Minibinder design against a Knr4/Smi1-like domain-containing protein

The target is a Knr4/Smi1-like domain-containing protein from Planctopirus hydrillae, possibly a single domain of it.

Target sequence: MEHLVLHEGASVAAIAEIECHLGKSLPALYVELMIRSSGIEGFLGEAEYLTLWPLENLVELNEGYGVCHFAPGIWLFGSNGGGTGYGFDLRRDGMPVVEAPFIGLSLDEVVPRGNSFGEFLRSLQSG

Starting binder, 65 residues: SASPALIEESVRLLMEQGLSEESARKLVAFHLSLHPFIGPDEMRSTFSDPEVVRRLRKQYEKAQQ

The two are predicted to dock like this:
Amino acid sequence: MEHLVLHEGASVAAIAEIECHLGKSLPALYVELMIRSSGIEGFLGEAEYLTLWPLENLVELNEGYGVCHFAPGIWLFGSNGGGTGYGFDLRRDGMPVVEAPFIGLSLDEVVPRGNSFGEFLRSLQSG
Amino acid sequence: SASPALIEESVRLLMEQGLSEESARKLVAFHLSLHPFIGPDEMRSTFSDPEVVRRLRKQYEKAQQ
């Protein structure tokens, strides 16, 4: 984790609260990472910045961006440090990762980013 | 919060793209309601980019439904 800022890990109870809120289980690799550090920011490779938001902020951030209204079925978990948000597509099996712009958010602007959270992370490392 | 000067600049940028003053002001207000702490450089980038403006207008129309 060469260029990552790490934080206190999430509790199992905090994970369960998000899963209850969503009505779905979160991807195992994402859960494992959040338990180790709830909130991560930095570069995984040379070109791509990643912010994974702390679990305690996720509900408020998704509400603030109006995700349920503008992009129903998407759950944002982070960003590229700029105008692109990353999220899980709750409408599809396996919770693939998608990206979408924060400004002008709509389902029409949601684009595939990885078939799984692990694939997504590997794509950031490959740059 | 965006300064009055930044708001007027944003309205001008939108009007240069063909929006009426009324529509421009409504769109700027809508954007700020979702992004209250957006910085001046990002706000200028938003309203000077026709593709971003197109996305924001579409989002605004959905919010009115």

Nothing here is measured in the lab: every structure and every outcome comes from a computer prediction.

Round 1. F30L is less likely to bind, by the model, than the starting design, which remains the baseline. Phe30, in the binder's second helix, rests against the target's Phe70. With leucine there, the model cannot place the binder with confidence. Leucine is still hydrophobic but is smaller and has no flat ring, so it may be a poorer partner for an aromatic side chain.

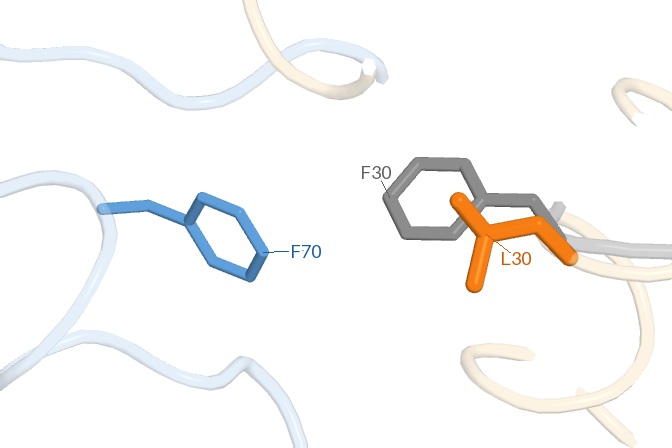
F30L near the target's Phe70, with the variant overlaid on the earlier pose, the old side chain in gray, the new one in orange and the target in blue. Here and below, any dashes link polar atoms that lie close in one sampled model; a bond that most other predictions lack is treated as absent in the text.

Round 2. L34M + Y60F comes out ahead in the prediction and becomes the baseline. In the binder's second helix, Leu34 touches only the target's Phe70, whereas Met34 reaches both Phe70 and Tyr65. Methionine's longer, flexible side chain is well suited to lying against aromatic rings. Position 60, in the fourth helix, has no consistent target contact as either residue. The added contact is a plausible source of the gain, but the two changes are not tested separately.

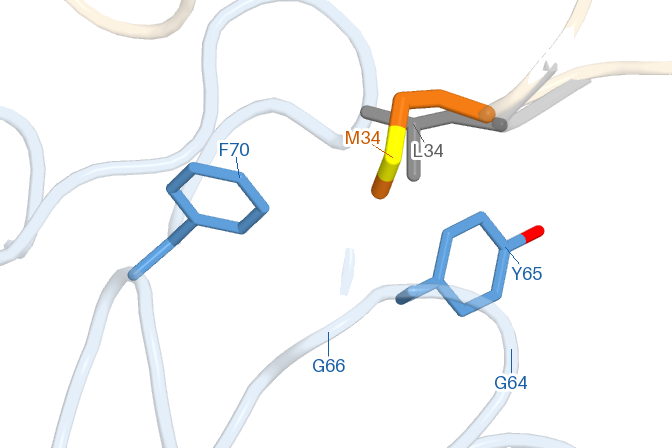
L34M with the target's Tyr65 and Phe70, alongside Gly64 and Gly66.

Round 3. E42R is strongly disfavored by the calculation and is dropped. Glu42, in the binder's third helix, lies against the target's Ile103, and the arginine variant has no reliable docked structure. The change lengthens the side chain and reverses its charge, but a contact with an uncharged isoleucine does not explain why the cost is so large.

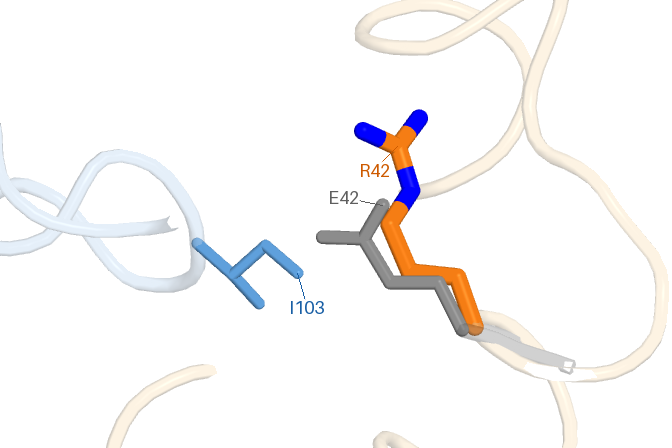
E42R near the target's Ile103, with the variant superimposed on the earlier pose.

Round 4. F30K falls far behind the baseline in the prediction. The binder gives up the ring that meets the target's Phe70, and its placement becomes uncertain. Lysine brings a positive charge to a hydrophobic contact. Together with the leucine result, this suggests that position 30 needs the size or shape of a ring as well as nonpolar character.

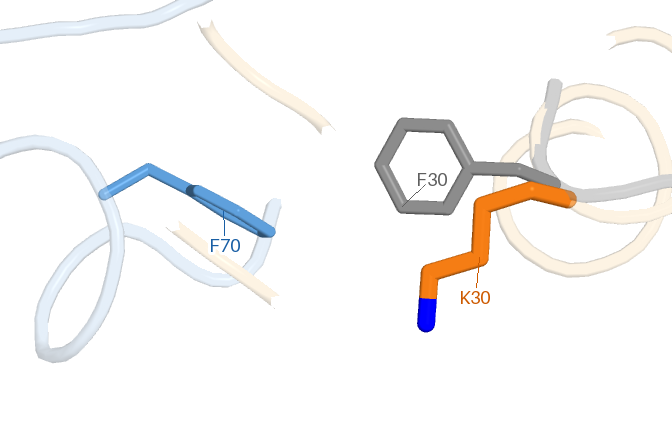
F30K beside the target's Phe70, shown in the earlier design's pose.

Round 5. M34W + E51S is less likely to bind, by the model, and neither change is kept. The binder's Trp34 retains methionine's contacts with the target's Tyr65 and Phe70 and adds Gly66 and His69. Position 51, in the fourth helix, makes no lasting contact before or after. Elsewhere in that helix, Leu56 gains contact with the target's Ile103, but Gln59 loses its hydrogen bond to the backbone of the target's Gly104, and Ala63 leaves Phe70. The bulky tryptophan may shift the binder at the expense of these contacts, although a role for E51S cannot be excluded.

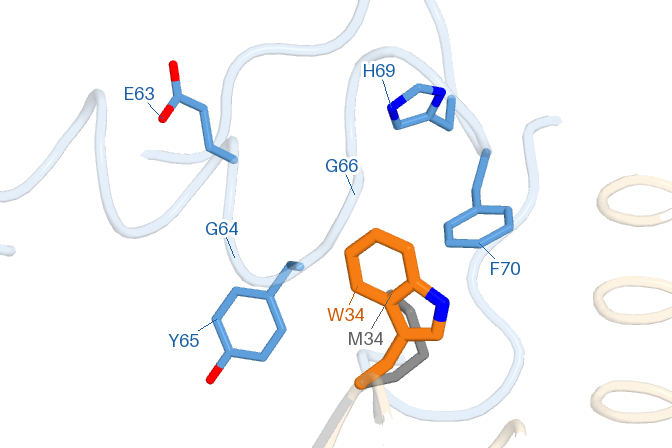
M34W among the target's Tyr65, Gly66, His69 and Phe70.

Round 6. The calculation heavily disfavors A63P, so the baseline stands. Ala63, near the end of the binder's fourth helix, sits against the target's Phe70. The proline variant yields no dependable binding arrangement. Proline lacks the backbone amide hydrogen that a helix uses for hydrogen bonding, and it probably distorts the turn that faces Phe70.

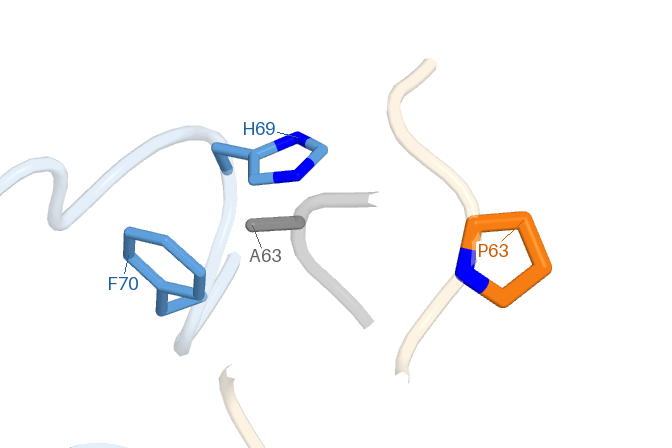
A63P by the target's His69 and Phe70, with the variant laid over the earlier pose.

Round 7. F37D is favored by the calculation and joins L34M and Y60F in the baseline. Position 37 lies in the loop between the binder's second and third helices, and neither phenylalanine nor aspartate holds a contact with the target. The contacts therefore do not explain the gain. A small, charged residue may simply suit this loop better than a large hydrophobic one.

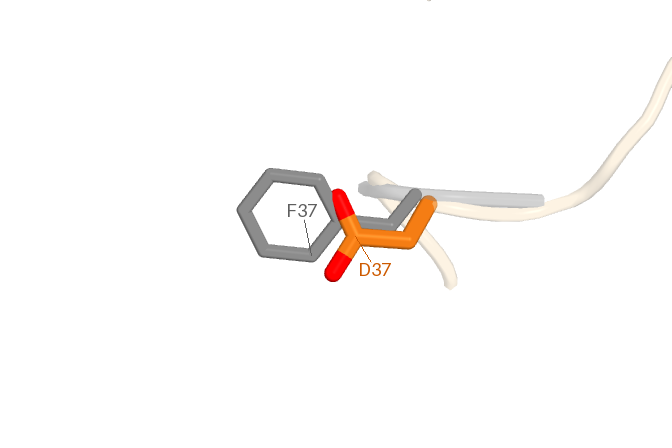
F37D, with no target residue close enough to be drawn.

Round 8. L56F is much less likely to bind, by the model, and is discarded. Leu56, in the binder's fourth helix, only grazes the target's loop at Ile103 and Gly104. With phenylalanine, the model finds no convincing way to dock the binder. A light contact need not mean spare room: the larger, rigid ring may crowd that loop or disturb the packing of the binder's own helices.

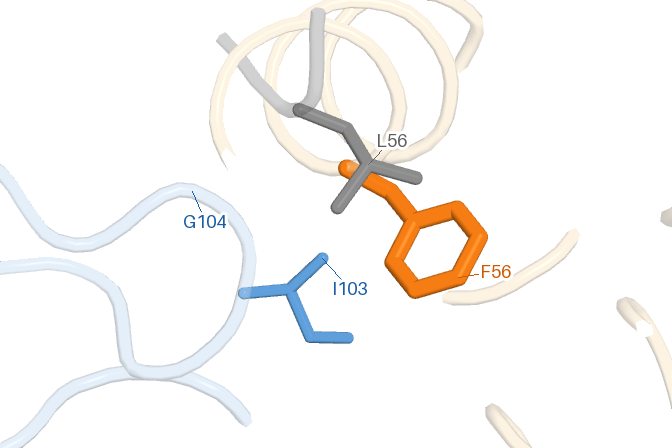
L56F next to the target's Ile103 and Gly104.

Round 9. H35F + E42R comes out behind in the prediction, leaving the baseline as it is. In the loop after the binder's second helix, Phe35 touches the same target residues as His35: Tyr65, Phe102 and Ile103. Arg42 loses the contact that glutamate makes with Ile103, and the binder's Arg54 loses a salt bridge to the target's Glu109. E42R is a reasonable suspect, given round 3. The setback is milder here, but the baseline now also carries F37D, so the effect of H35F itself remains unknown.

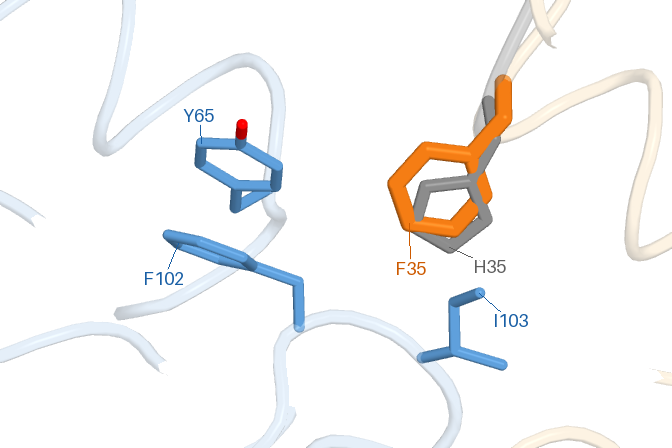
H35F against the target's Tyr65, Phe102 and Ile103.

Round 10. S23D comes out about level with the baseline in the prediction and is not carried forward. Position 23, in the binder's second helix, stays clear of the target as serine or aspartate. The added negative charge has no partner across the interface, which fits the neutral outcome.

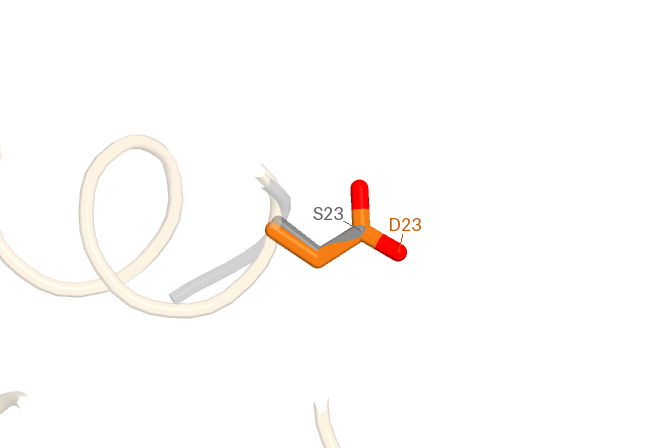
S23D, with no target residue near enough to appear.

Round 11. I38K + K62P is strongly disfavored by the calculation, and both changes are dropped. Ile38, in a binder loop, brushes the target's Ile103. Lys62, in the fourth helix, lies against the target's His69 and Phe70 and makes a backbone hydrogen bond with His69. The variant cannot be positioned reliably. Proline could disrupt the helix end, as suspected in round 6, while Lys38 would put a charge near a hydrophobic side chain. Either or both may be responsible.

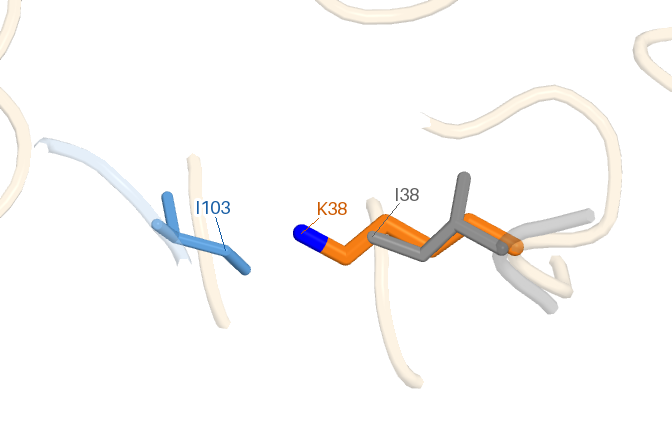
I38K near the target's Ile103, with the variant placed in the earlier pose.

Round 12. H31L is much more likely to bind, by the model, and becomes the new baseline. Position 31, in the binder's second helix, contacts the target's Ile103 both before and after the change. With the same partner, the gain probably lies in the quality of the contact. Leucine offers isoleucine a wholly nonpolar surface, whereas histidine has polar ring nitrogens that are costly to bury without hydrogen bonds.

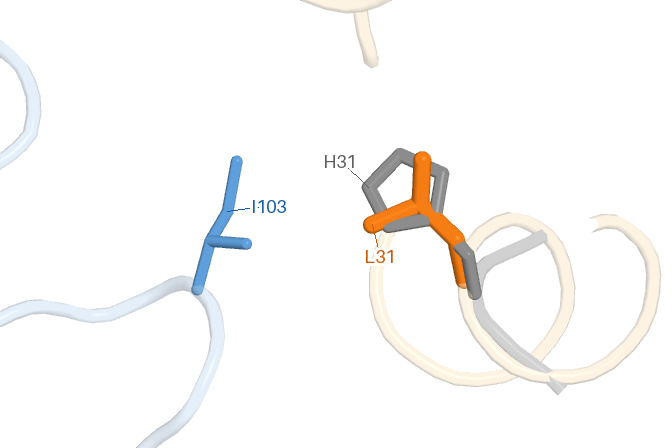
H31L against the target's Ile103.

Round 13. R55L comes out far behind in the prediction and is not kept. Arg55, in the binder's fourth helix, lies along the target's Pro101, Gly104 and Glu109 and hydrogen bonds to the backbone of Ile103. With leucine, no clear binding arrangement emerges. Leucine is shorter, cannot make that side-chain hydrogen bond and offers no positive charge near Glu109. This site seems to need polar chemistry that a hydrophobic residue cannot supply.

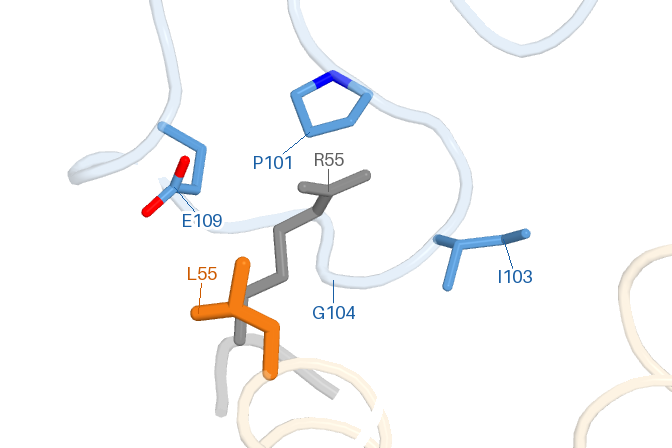
R55L with the target's Pro101, Ile103, Gly104 and Glu109.

Round 14. M43I is neither favored nor disfavored by the calculation, and methionine stays. Position 43, in the binder's third helix, has no persistent target contact with either side chain. Although it follows the sensitive Glu42 in sequence, it appears to tolerate this exchange of hydrophobic residues.

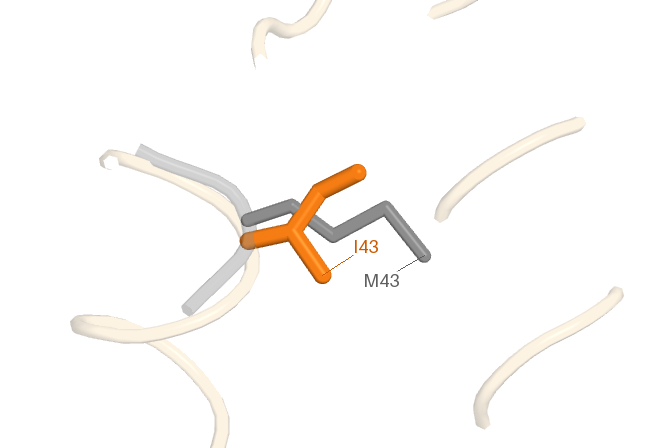
M43I, with no target residue within drawing range.

Round 15. S33G is about as likely to bind as the baseline, by the model, and is not adopted. Neither residue at this position in the binder's second helix engages the target. Glycine tends to loosen helices, which may be why the binder's nearby Phe30 loses its contact with the target's Phe70. That this costs so little suggests that the value of Phe30 goes beyond that one contact.

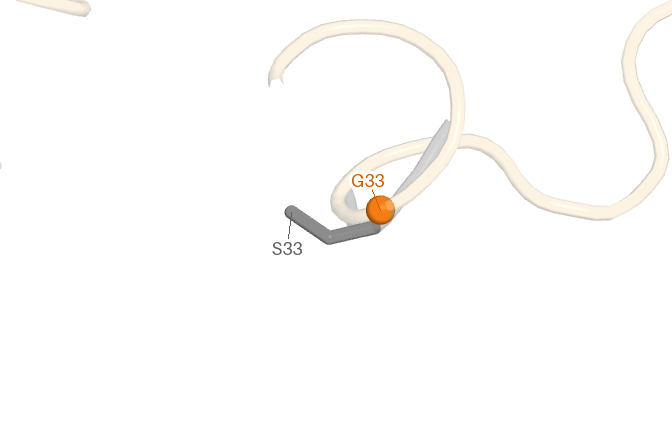
S33G, with no target residue close enough to show.

Round 16. The calculation strongly disfavors F30M, so Phe30 is retained. The binder's Met30 fails to hold the contact with the target's Phe70. In the binder's fourth helix, Leu56 gains contact with the target's Ile103, while Gln59 moves its hydrogen bond from the backbone of Gly104 to that of Leu105 and stops packing against Leu105. Leucine, lysine and methionine all fall short at position 30. In light of round 15, the phenylalanine ring may help set the arrangement of the binder's helices as well as meet Phe70.

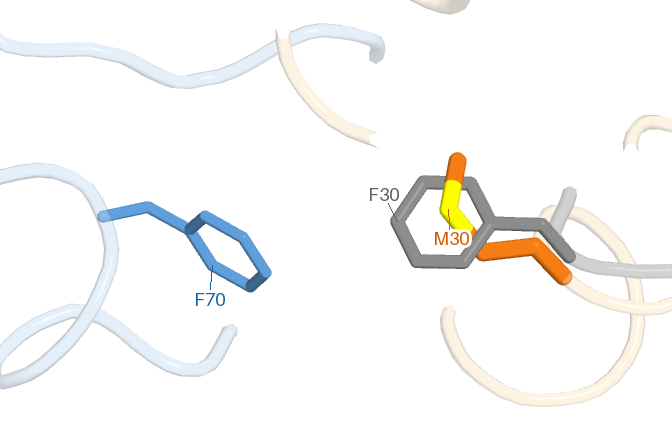
F30M near the target's Phe70.

Round 17. R55E is far less likely to bind, by the model, and the baseline is unchanged. Without the binder's Arg55, the docked position is again uncertain. Glutamate cannot donate the hydrogen bond to the backbone of the target's Ile103, and it would bring a negative charge toward the target's Glu109. Since uncharged leucine also fares very poorly, losing arginine's reach and hydrogen bonding probably matters even apart from repulsion.

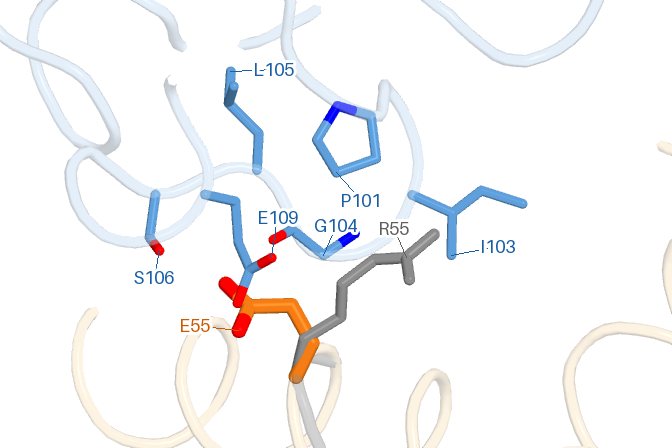
R55E near the target's Pro101, Ile103, Gly104 and Glu109, with the variant overlaid on the earlier pose.

The best design overall is the baseline from round 12, carrying H31L + L34M + F37D + Y60F. It comes out far ahead of the starting design in the prediction, and its interface is modelled with confidence.

Final binder: SASPALIEESVRLLMEQGLSEESARKLVAFLLSMHPDIGPDEMRSTFSDPEVVRRLRKQFEKAQQ

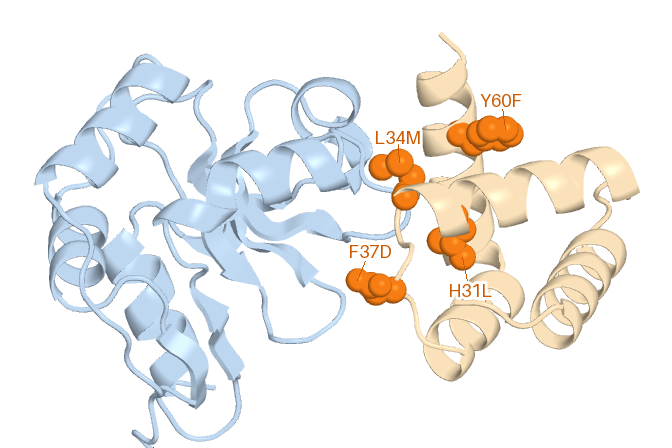
The whole final complex, with the target in pale blue, the binder in pale orange and the side chains that differ from the start as orange spheres.

The predictions favor a binder that covers two neighboring parts of this target. One is the aromatic patch of Tyr65, His69 and Phe70. Here the binder does best with phenylalanine at position 30, while Lys62 and Ala63 rest on the patch from the end of the fourth helix. Flexible Met34 spans Tyr65 and Phe70, though its benefit is seen only together with Y60F.

The other part is the target's stretch from Pro101 to Leu105, with the acidic Asp108 and Glu109 nearby. The side chain of Ile103 favors a nonpolar partner at binder position 31, where leucine gives the largest predicted gain, and it is also met by the binder's His35 and Glu42. The target's loop backbone takes hydrogen bonds from Arg55, which neither leucine nor glutamate can replace, and from Gln59. The binder's Lys58 adds a salt bridge to Asp108, though positions 58 and 59 are never varied. Away from the contacts, aspartate is favored over phenylalanine at binder position 37.

The predictions argue against giving up the binder's Phe30 or Arg55, against arginine at 42, against phenylalanine at 56 and against proline at 63. Tryptophan at 34, lysine at 38 and proline at 62 also call for caution, although each is tried only alongside another change.